# A nanobody against a GCN5-related N-acetyltransferase

The target is a GCN5-related N-acetyltransferase from Paenibacillaceae.

Target sequence: MSIPNLLVREAVKEDIPFLIELNDQFNGVRRSREEVETDLFNGREVIVVAVMEERVVGFACGQIYKSFCYAEHQAEITEMYIQESTRRNGLAGMMIERLEGIFNHSGVKHIKILTGNKNAKAIKTYENAGYDREDEFVFAKELK

Starting nanobody, numbered sequentially along the chain: EVQLVESGGGLVQAGGSLRLSCVASGITLGNKAQAWYRQPPGNERDWVATISRWGILYADSVKGRFTVSRDNAKNTLYLQMNSLEPEDTATYYCWDNYGDIWGQGTLVTVSS

Here is the predicted structure of the unmutated complex.
Amino acid sequence: MSIPNLLVREAVKEDIPFLIELNDQFNGVRRSREEVETDLFNGREVIVVAVMEERVVGFACGQIYKSFCYAEHQAEITEMYIQESTRRNGLAGMMIERLEGIFNHSGVKHIKILTGNKNAKAIKTYENAGYDREDEFVFAKELK
Amino acid sequence: EVQLVESGGGLVQAGGSLRLSCVASGITLGNKAQAWYRQPPGNERDWVATISRWGILYADSVKGRFTVSRDNAKNTLYLQMNSLEPEDTATYYCWDNYGDIWGQGTLVTVSS
Repeated sequence: MSIPNLLVREAVKEDIPFLIELNDQFNGVRRSREEVETDLFNGREVIVVAVMEERVVGFACGQIYKSFCYAEHQAEITEMYIQESTRRNGLAGMMIERLEGIFNHSGVKHIKILTGNKNAKAIKTYENAGYDREDEFVFAKELK
Repeated sequence: EVQLVESGGGLVQAGGSLRLSCVASGITLGNKAQAWYRQPPGNERDWVATISRWGILYADSVKGRFTVSRDNAKNTLYLQMNSLEPEDTATYYCWDNYGDIWGQGTLVTVSS
């Protein structure tokens, strides 16, 4: 199997070692290969990767859900990471765009992304991809 | 049906030029990302160029000789290939990122 010099695609089993390393860079959490393999292929999450020069250099994750409140399915881009040295090649935008294609095929009309209000780089990336800033708060609670 | 159809391939002598077309139906190319790839005989498929909202990128081997462009009124992606070399001999494919759609390819043969 060859990996082109530059592309975005859905993740495959062979990507797992790269995904483990990238996730560690992203959030400091190192998952086992077995756990990732199980999660990656259970059909609950959509994962795309960015490839540059035969290396996986980024990933983006999405979830699709249905609410009785809306006729269409909805989606959230839940994780987004690309190695800093590769950010100027438009790959983050291409990953967002590829997820949008997958979501649209699945009947999604509304997509959201959450980011910190001081994360200027992420905010600019999402605005350049056509996302509008919502005037809402996110509240979180841990259940015991 | 969603399709990408390449055309414009053929036989050309070294130093010559060709313009490839990729006509999309069932999807709109718009300002989304599309790319050209090529597969030389007996070799793996290689990236050639990408056009997207973030600009245009070319593989080093084709910079200065190839130009990608898009005509949204015709929903068509183009690859202008100048100063062709025998090493450019390949089947050329277009690809749409949003839909993950590939064309069937058009063969370009560059003779010495």

All structures here are computed, and every outcome is a prediction drawn from a modelled interface rather than a measurement.

## The CDR loops and the target's helices

Problem: What happens to the starting nanobody with serine in place of Ala33 in CDR1 and phenylalanine in place of Tyr98 in CDR3?

Solution: Predicted binding is stronger, and both edits enter the running best. Ser33 keeps alanine's contact with target Met94 and its backbone hydrogen bond to target Glu97, while its hydroxyl adds a bond to that glutamate. Phe98 lies against target Glu97, Glu100 and Gly101, as tyrosine does, and also reaches Asn104. Because the edits come together, neither can claim the gain alone.

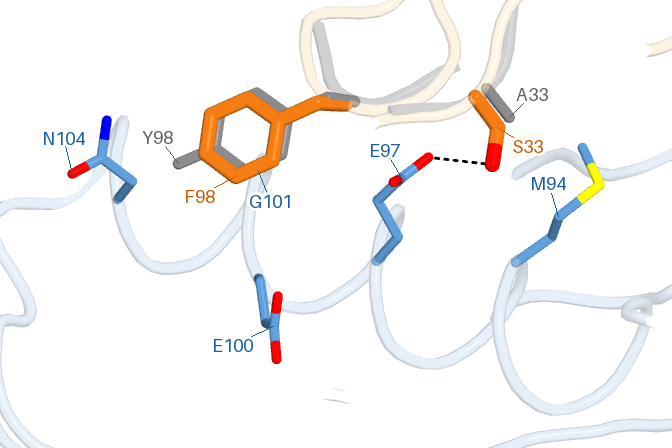
Serine in place of Ala33 and phenylalanine in place of Tyr98, with old side chains gray, new ones orange, and target Met94, Glu97, Glu100, Gly101 and Asn104 blue. Each close-up shows one of several predicted models, with close polar atoms joined by dashes; the text follows the consensus of the predictions, so the two can differ.

Problem: How does the running best respond to proline in place of Leu57 in CDR2?

Solution: It performs about the same in silico, so leucine stays. Leu57 only grazes target Asn89, and proline makes no lasting contact, so there is probably little to lose.

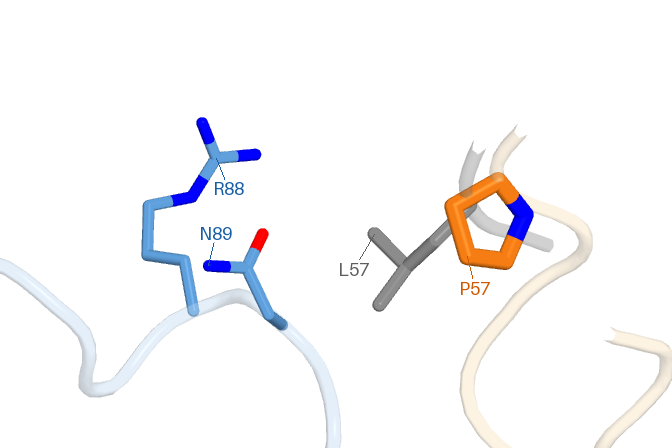
Proline in place of Leu57, near target Arg88 and Asn89.

Problem: What about aspartate in place of Ser33, together with leucine in place of Phe98?

Solution: The pair underperforms badly in silico and is dropped. No reliable binding arrangement emerges, so there are no new contacts to inspect. Aspartate would bring negative charge beside target Glu97, and leucine would remove a flat ring from the helix surface. Either could be responsible.

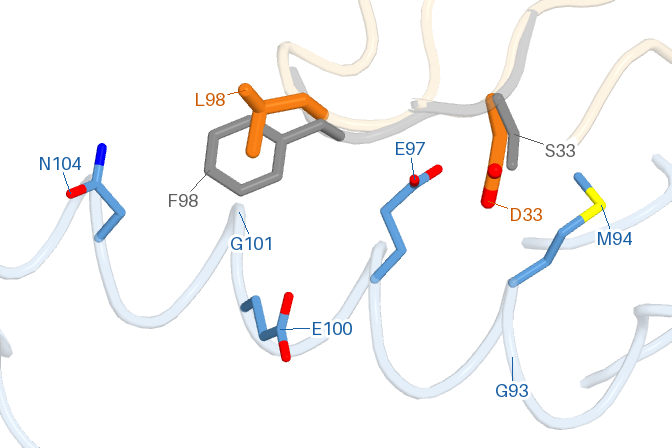
Aspartate in place of Ser33 and leucine in place of Phe98, laid onto the earlier pose near target Met94, Glu97, Gly101 and Asn104.

Problem: What follows from serine in place of Arg53 in CDR2?

Solution: Predicted binding is far weaker, and arginine stays. Arg53 hydrogen-bonds to the backbone of target Asn128 and rests against Ala129, whereas the serine variant cannot be placed with confidence. Serine is probably too short to reach this second helix.

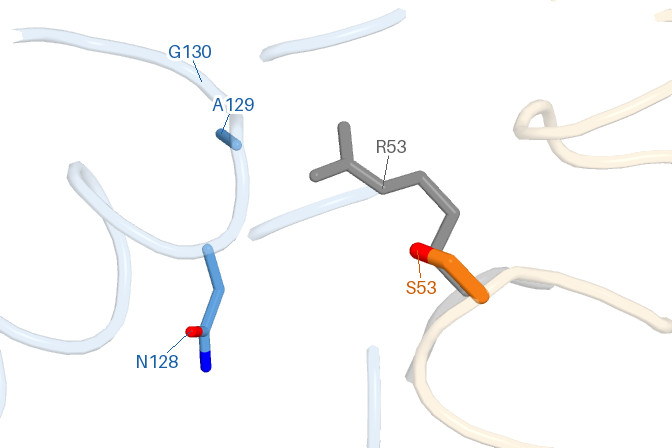
Serine in place of Arg53, laid onto the earlier pose near target Asn128, Ala129 and Gly130.

Problem: How does the nanobody fare with asparagine in place of Phe98?

Solution: It underperforms by a wide margin in silico, with no dependable pose, and phenylalanine stays. Target Gly101 has no side chain, leaving a shallow patch that a ring can cover. A small polar amide presumably covers it poorly.

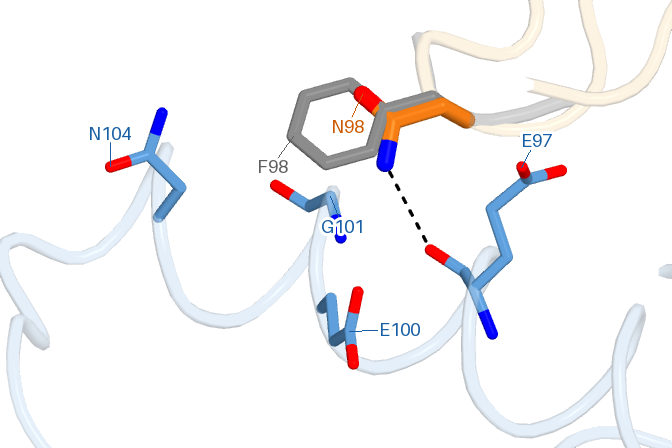
Asparagine in place of Phe98, near target Glu97, Glu100, Gly101 and Asn104.

Problem: What comes of histidine in place of Trp54 in CDR2, plus phenylalanine in place of Trp95 in CDR3?

Solution: Predicted binding is much weaker, and neither edit is kept. In the running best, both tryptophans touch target Met94, and Trp54 also spreads over Asn89, Gly90, Gly93 and Ala129. The variant docks differently, with His54 against target Val29 and Phe95 just brushing target Arg87. Shrinking both rings may undermine the original site, but this step cannot separate their effects.

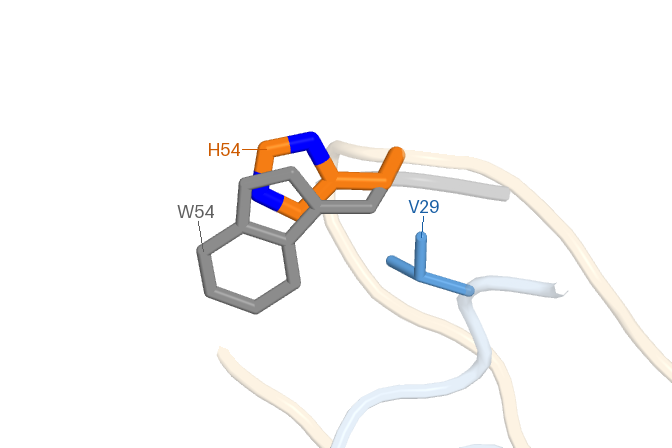
Histidine in place of Trp54, near target Val29, with the old binder laid onto the new pose.

Problem: And lysine in place of Ser33?

Solution: This variant falls far behind in silico, so serine stays. Opposite charges might seem to suit target Glu97, yet no trustworthy pose appears. Serine sits close against target Met94 and Glu97, and there is probably no room for a long side chain.

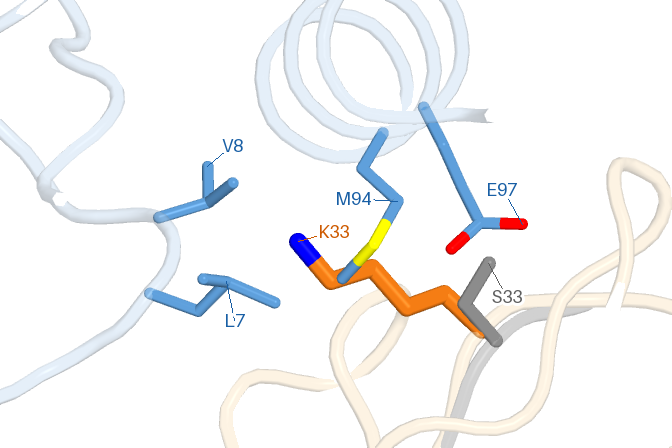
Lysine in place of Ser33, laid onto the earlier pose near target Leu7, Val8, Met94 and Glu97.

## CDR2 near target Arg88 to Met94

Problem: What does methionine in place of Leu57 do?

Solution: It outperforms the running best in silico and is carried forward. Where leucine skims target Asn89, methionine settles against target Arg88, although binder Lys32 loses contact with target Glu97. The flexible side chain may fit this loop better, but the contacts explain the gain only partly.

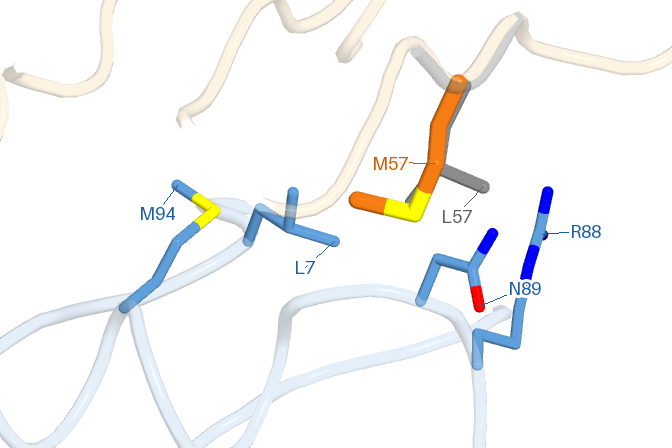
Methionine in place of Leu57, near target Leu7, Arg88, Asn89 and Met94.

Problem: What is the effect of valine in place of Thr50 in CDR2?

Solution: Predicted binding is stronger, and valine joins the running best. Threonine touches target Leu7 and Met94, while valine touches only Met94. Valine has threonine's shape with a methyl for the hydroxyl, so the likely benefit is a better chemical match to this nonpolar surface.

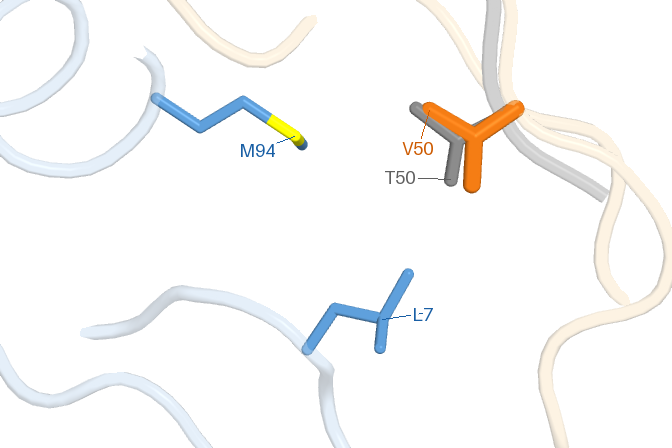
Valine in place of Thr50, near target Leu7 and Met94.

## Along the helix from target Gly93 to Asn104, and the loop before it

Problem: What if position 98 returns to its starting residue, with tyrosine in place of Phe98?

Solution: Predicted binding is essentially unchanged, and phenylalanine stays. Tyrosine misses target Asn104 but still covers Glu97, Glu100 and Gly101, while binder Trp47 picks up target Met52. The ring appears to matter more than the hydroxyl.

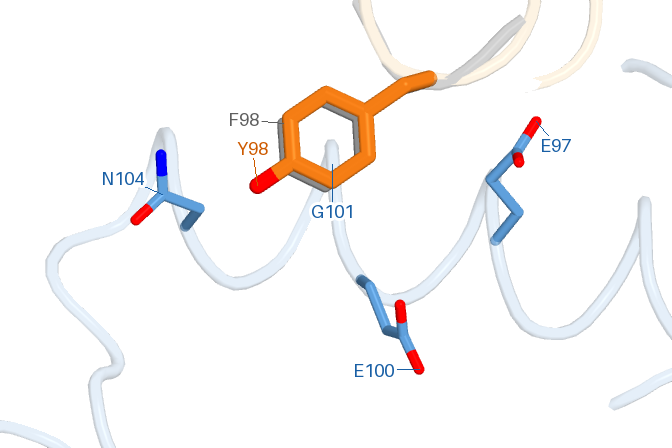
Tyrosine in place of Phe98, near target Glu97, Glu100, Gly101 and Asn104.

Problem: What if both of the first step's edits are undone, with alanine in place of Ser33 and tyrosine in place of Phe98?

Solution: The variant holds level in silico, and the running best stands. The side-chain hydrogen bond to target Glu97 and the contact with target Asn104 disappear, while binder Trp47, Trp54 and Met57 gain contacts with target Met52, Glu97 and Leu7, respectively. The first step's advantage does not show with Val50 and Met57 present, so an edit's value may depend on its surroundings.

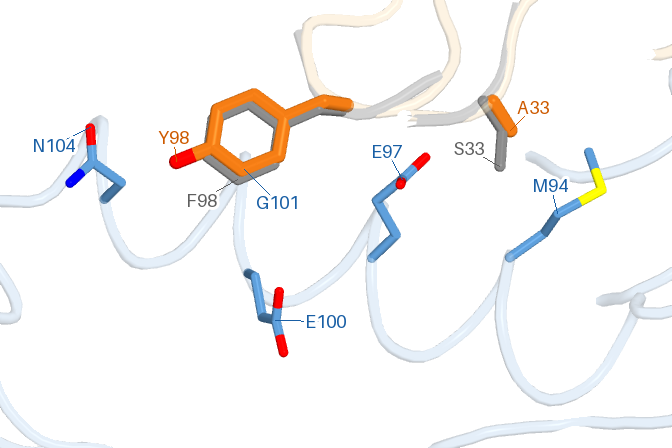
Alanine in place of Ser33 and tyrosine in place of Phe98, near target Met94, Glu97, Gly101 and Asn104.

Problem: Where does glutamine in place of Trp54 leave the design?

Solution: Predicted binding is about the same, and tryptophan is retained. Glutamine keeps the contact with target Gly90 but gives up Gly93 and Met94. New contacts may compensate, as binder Val50 and Met57 meet target Leu7 and binder Trp47 meets target Met52. The large ring is dispensable here, which casts suspicion on position 95 in the earlier paired edit without settling the matter.

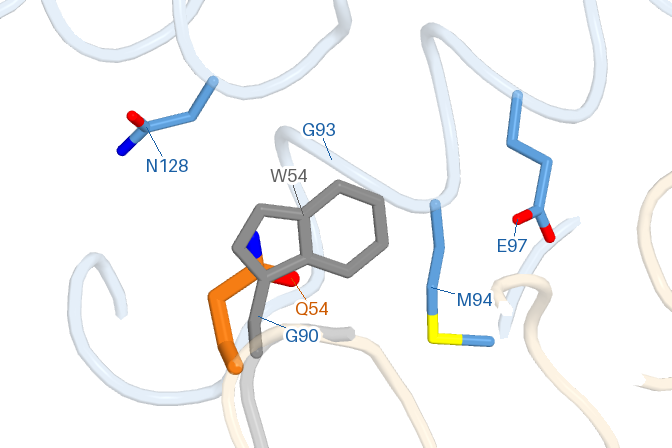
Glutamine in place of Trp54, near target Gly90, Gly93, Met94, Glu97 and Asn128.

Problem: How does arginine in place of Phe98 compare?

Solution: It underperforms in silico and is set aside. The ring's broad contact gives way to glancing touches on target Glu97, Arg98 and Gly101, with no salt bridge to the nearby glutamates. This patch seems to reward a flat aromatic surface over a positive charge.

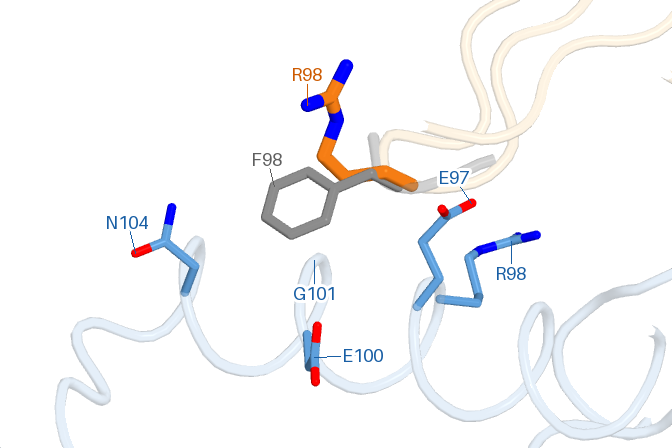
Arginine in place of Phe98, near target Glu97, Arg98, Glu100, Gly101 and Asn104.

Problem: What results from isoleucine in place of Met57?

Solution: The two designs are comparable in silico, and methionine stays. In the running best, Met57 now lies against target Asn89, and isoleucine does likewise. Methionine's sulfur and flexibility therefore seem unnecessary, and the contacts do not clearly explain why leucine trails it earlier.

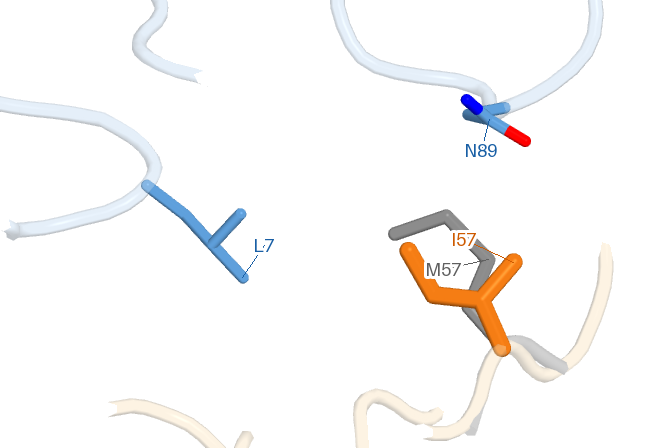
Isoleucine in place of Met57, near target Leu7 and Asn89.

Problem: What happens with arginine in place of Asp100 in CDR3?

Solution: Predicted binding is far weaker, so aspartate remains. Binder Asp100 forms a salt bridge with target Arg98, and the edit puts positive charges side by side there. The new arginine does pair with target Glu10 and touch Ile102, and the framework gains contacts near the target's N-terminus. These apparently cannot offset exchanging attraction for repulsion.

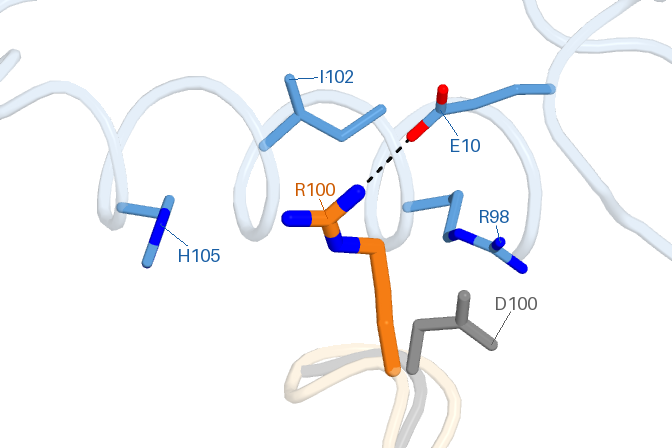
Arginine in place of Asp100, near target Glu10, Arg98, Ile102 and His105.

Problem: What does isoleucine in place of Ser33 bring?

Solution: The variant underperforms heavily in silico and is not kept. Isoleucine touches target Met94 and Glu97 and preserves the backbone hydrogen bond, but the hydroxyl's bond is gone, and binder Trp54 loses target Met94. Since alanine is tolerated without a hydroxyl, crowding is the likelier cause.

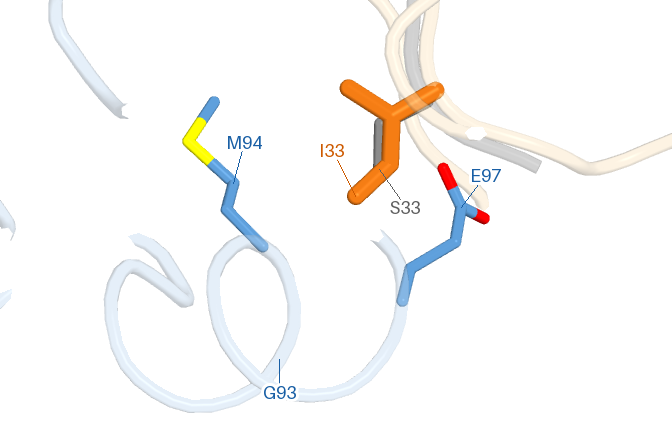
Isoleucine in place of Ser33, near target Gly93, Met94 and Glu97.

## What this target wants from a binder

The best design carries Ser33, Val50, Met57 and Phe98. It far outperforms the starting nanobody in silico, and its interface is predicted with confidence.

Final sequence: EVQLVESGGGLVQAGGSLRLSCVASGITLGNKSQAWYRQPPGNERDWVAVISRWGIMYADSVKGRFTVSRDNAKNTLYLQMNSLEPEDTATYYCWDNFGDIWGQGTLVTVSS

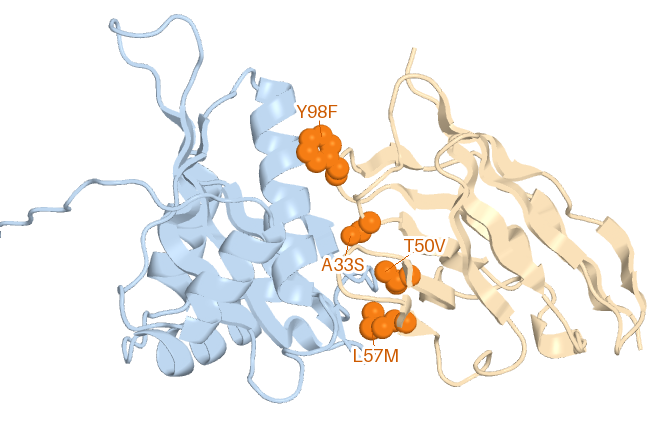
The final complex, with the target pale blue, the binder pale orange and the side chains that differ from the start as orange spheres.

The predictions favor a binder built around target Met94 and Glu97. Binder Val50, Trp54 and Trp95 gather around the methionine, while binder Ser33 and Asn97 hydrogen-bond to the glutamate. Framework residues Tyr37, Asp46, Trp47 and Trp102 extend the interface over target Asn5 to Leu7, though none is edited here.

On the binder, they favor a small residue at 33, serine or alanine, and nonpolar valine at 50. Position 53 does best with arginine reaching the backbone of target Asn128, position 98 with phenylalanine or tyrosine over target Gly101, and position 100 with aspartate facing target Arg98. There is more freedom at 54, where glutamine matches tryptophan, and at 57, where isoleucine matches methionine.

The predictions argue against bulk at 33, shortening Arg53 to serine, giving up the ring at 98, positive charge at 100, and shrinking Trp54 and Trp95 together.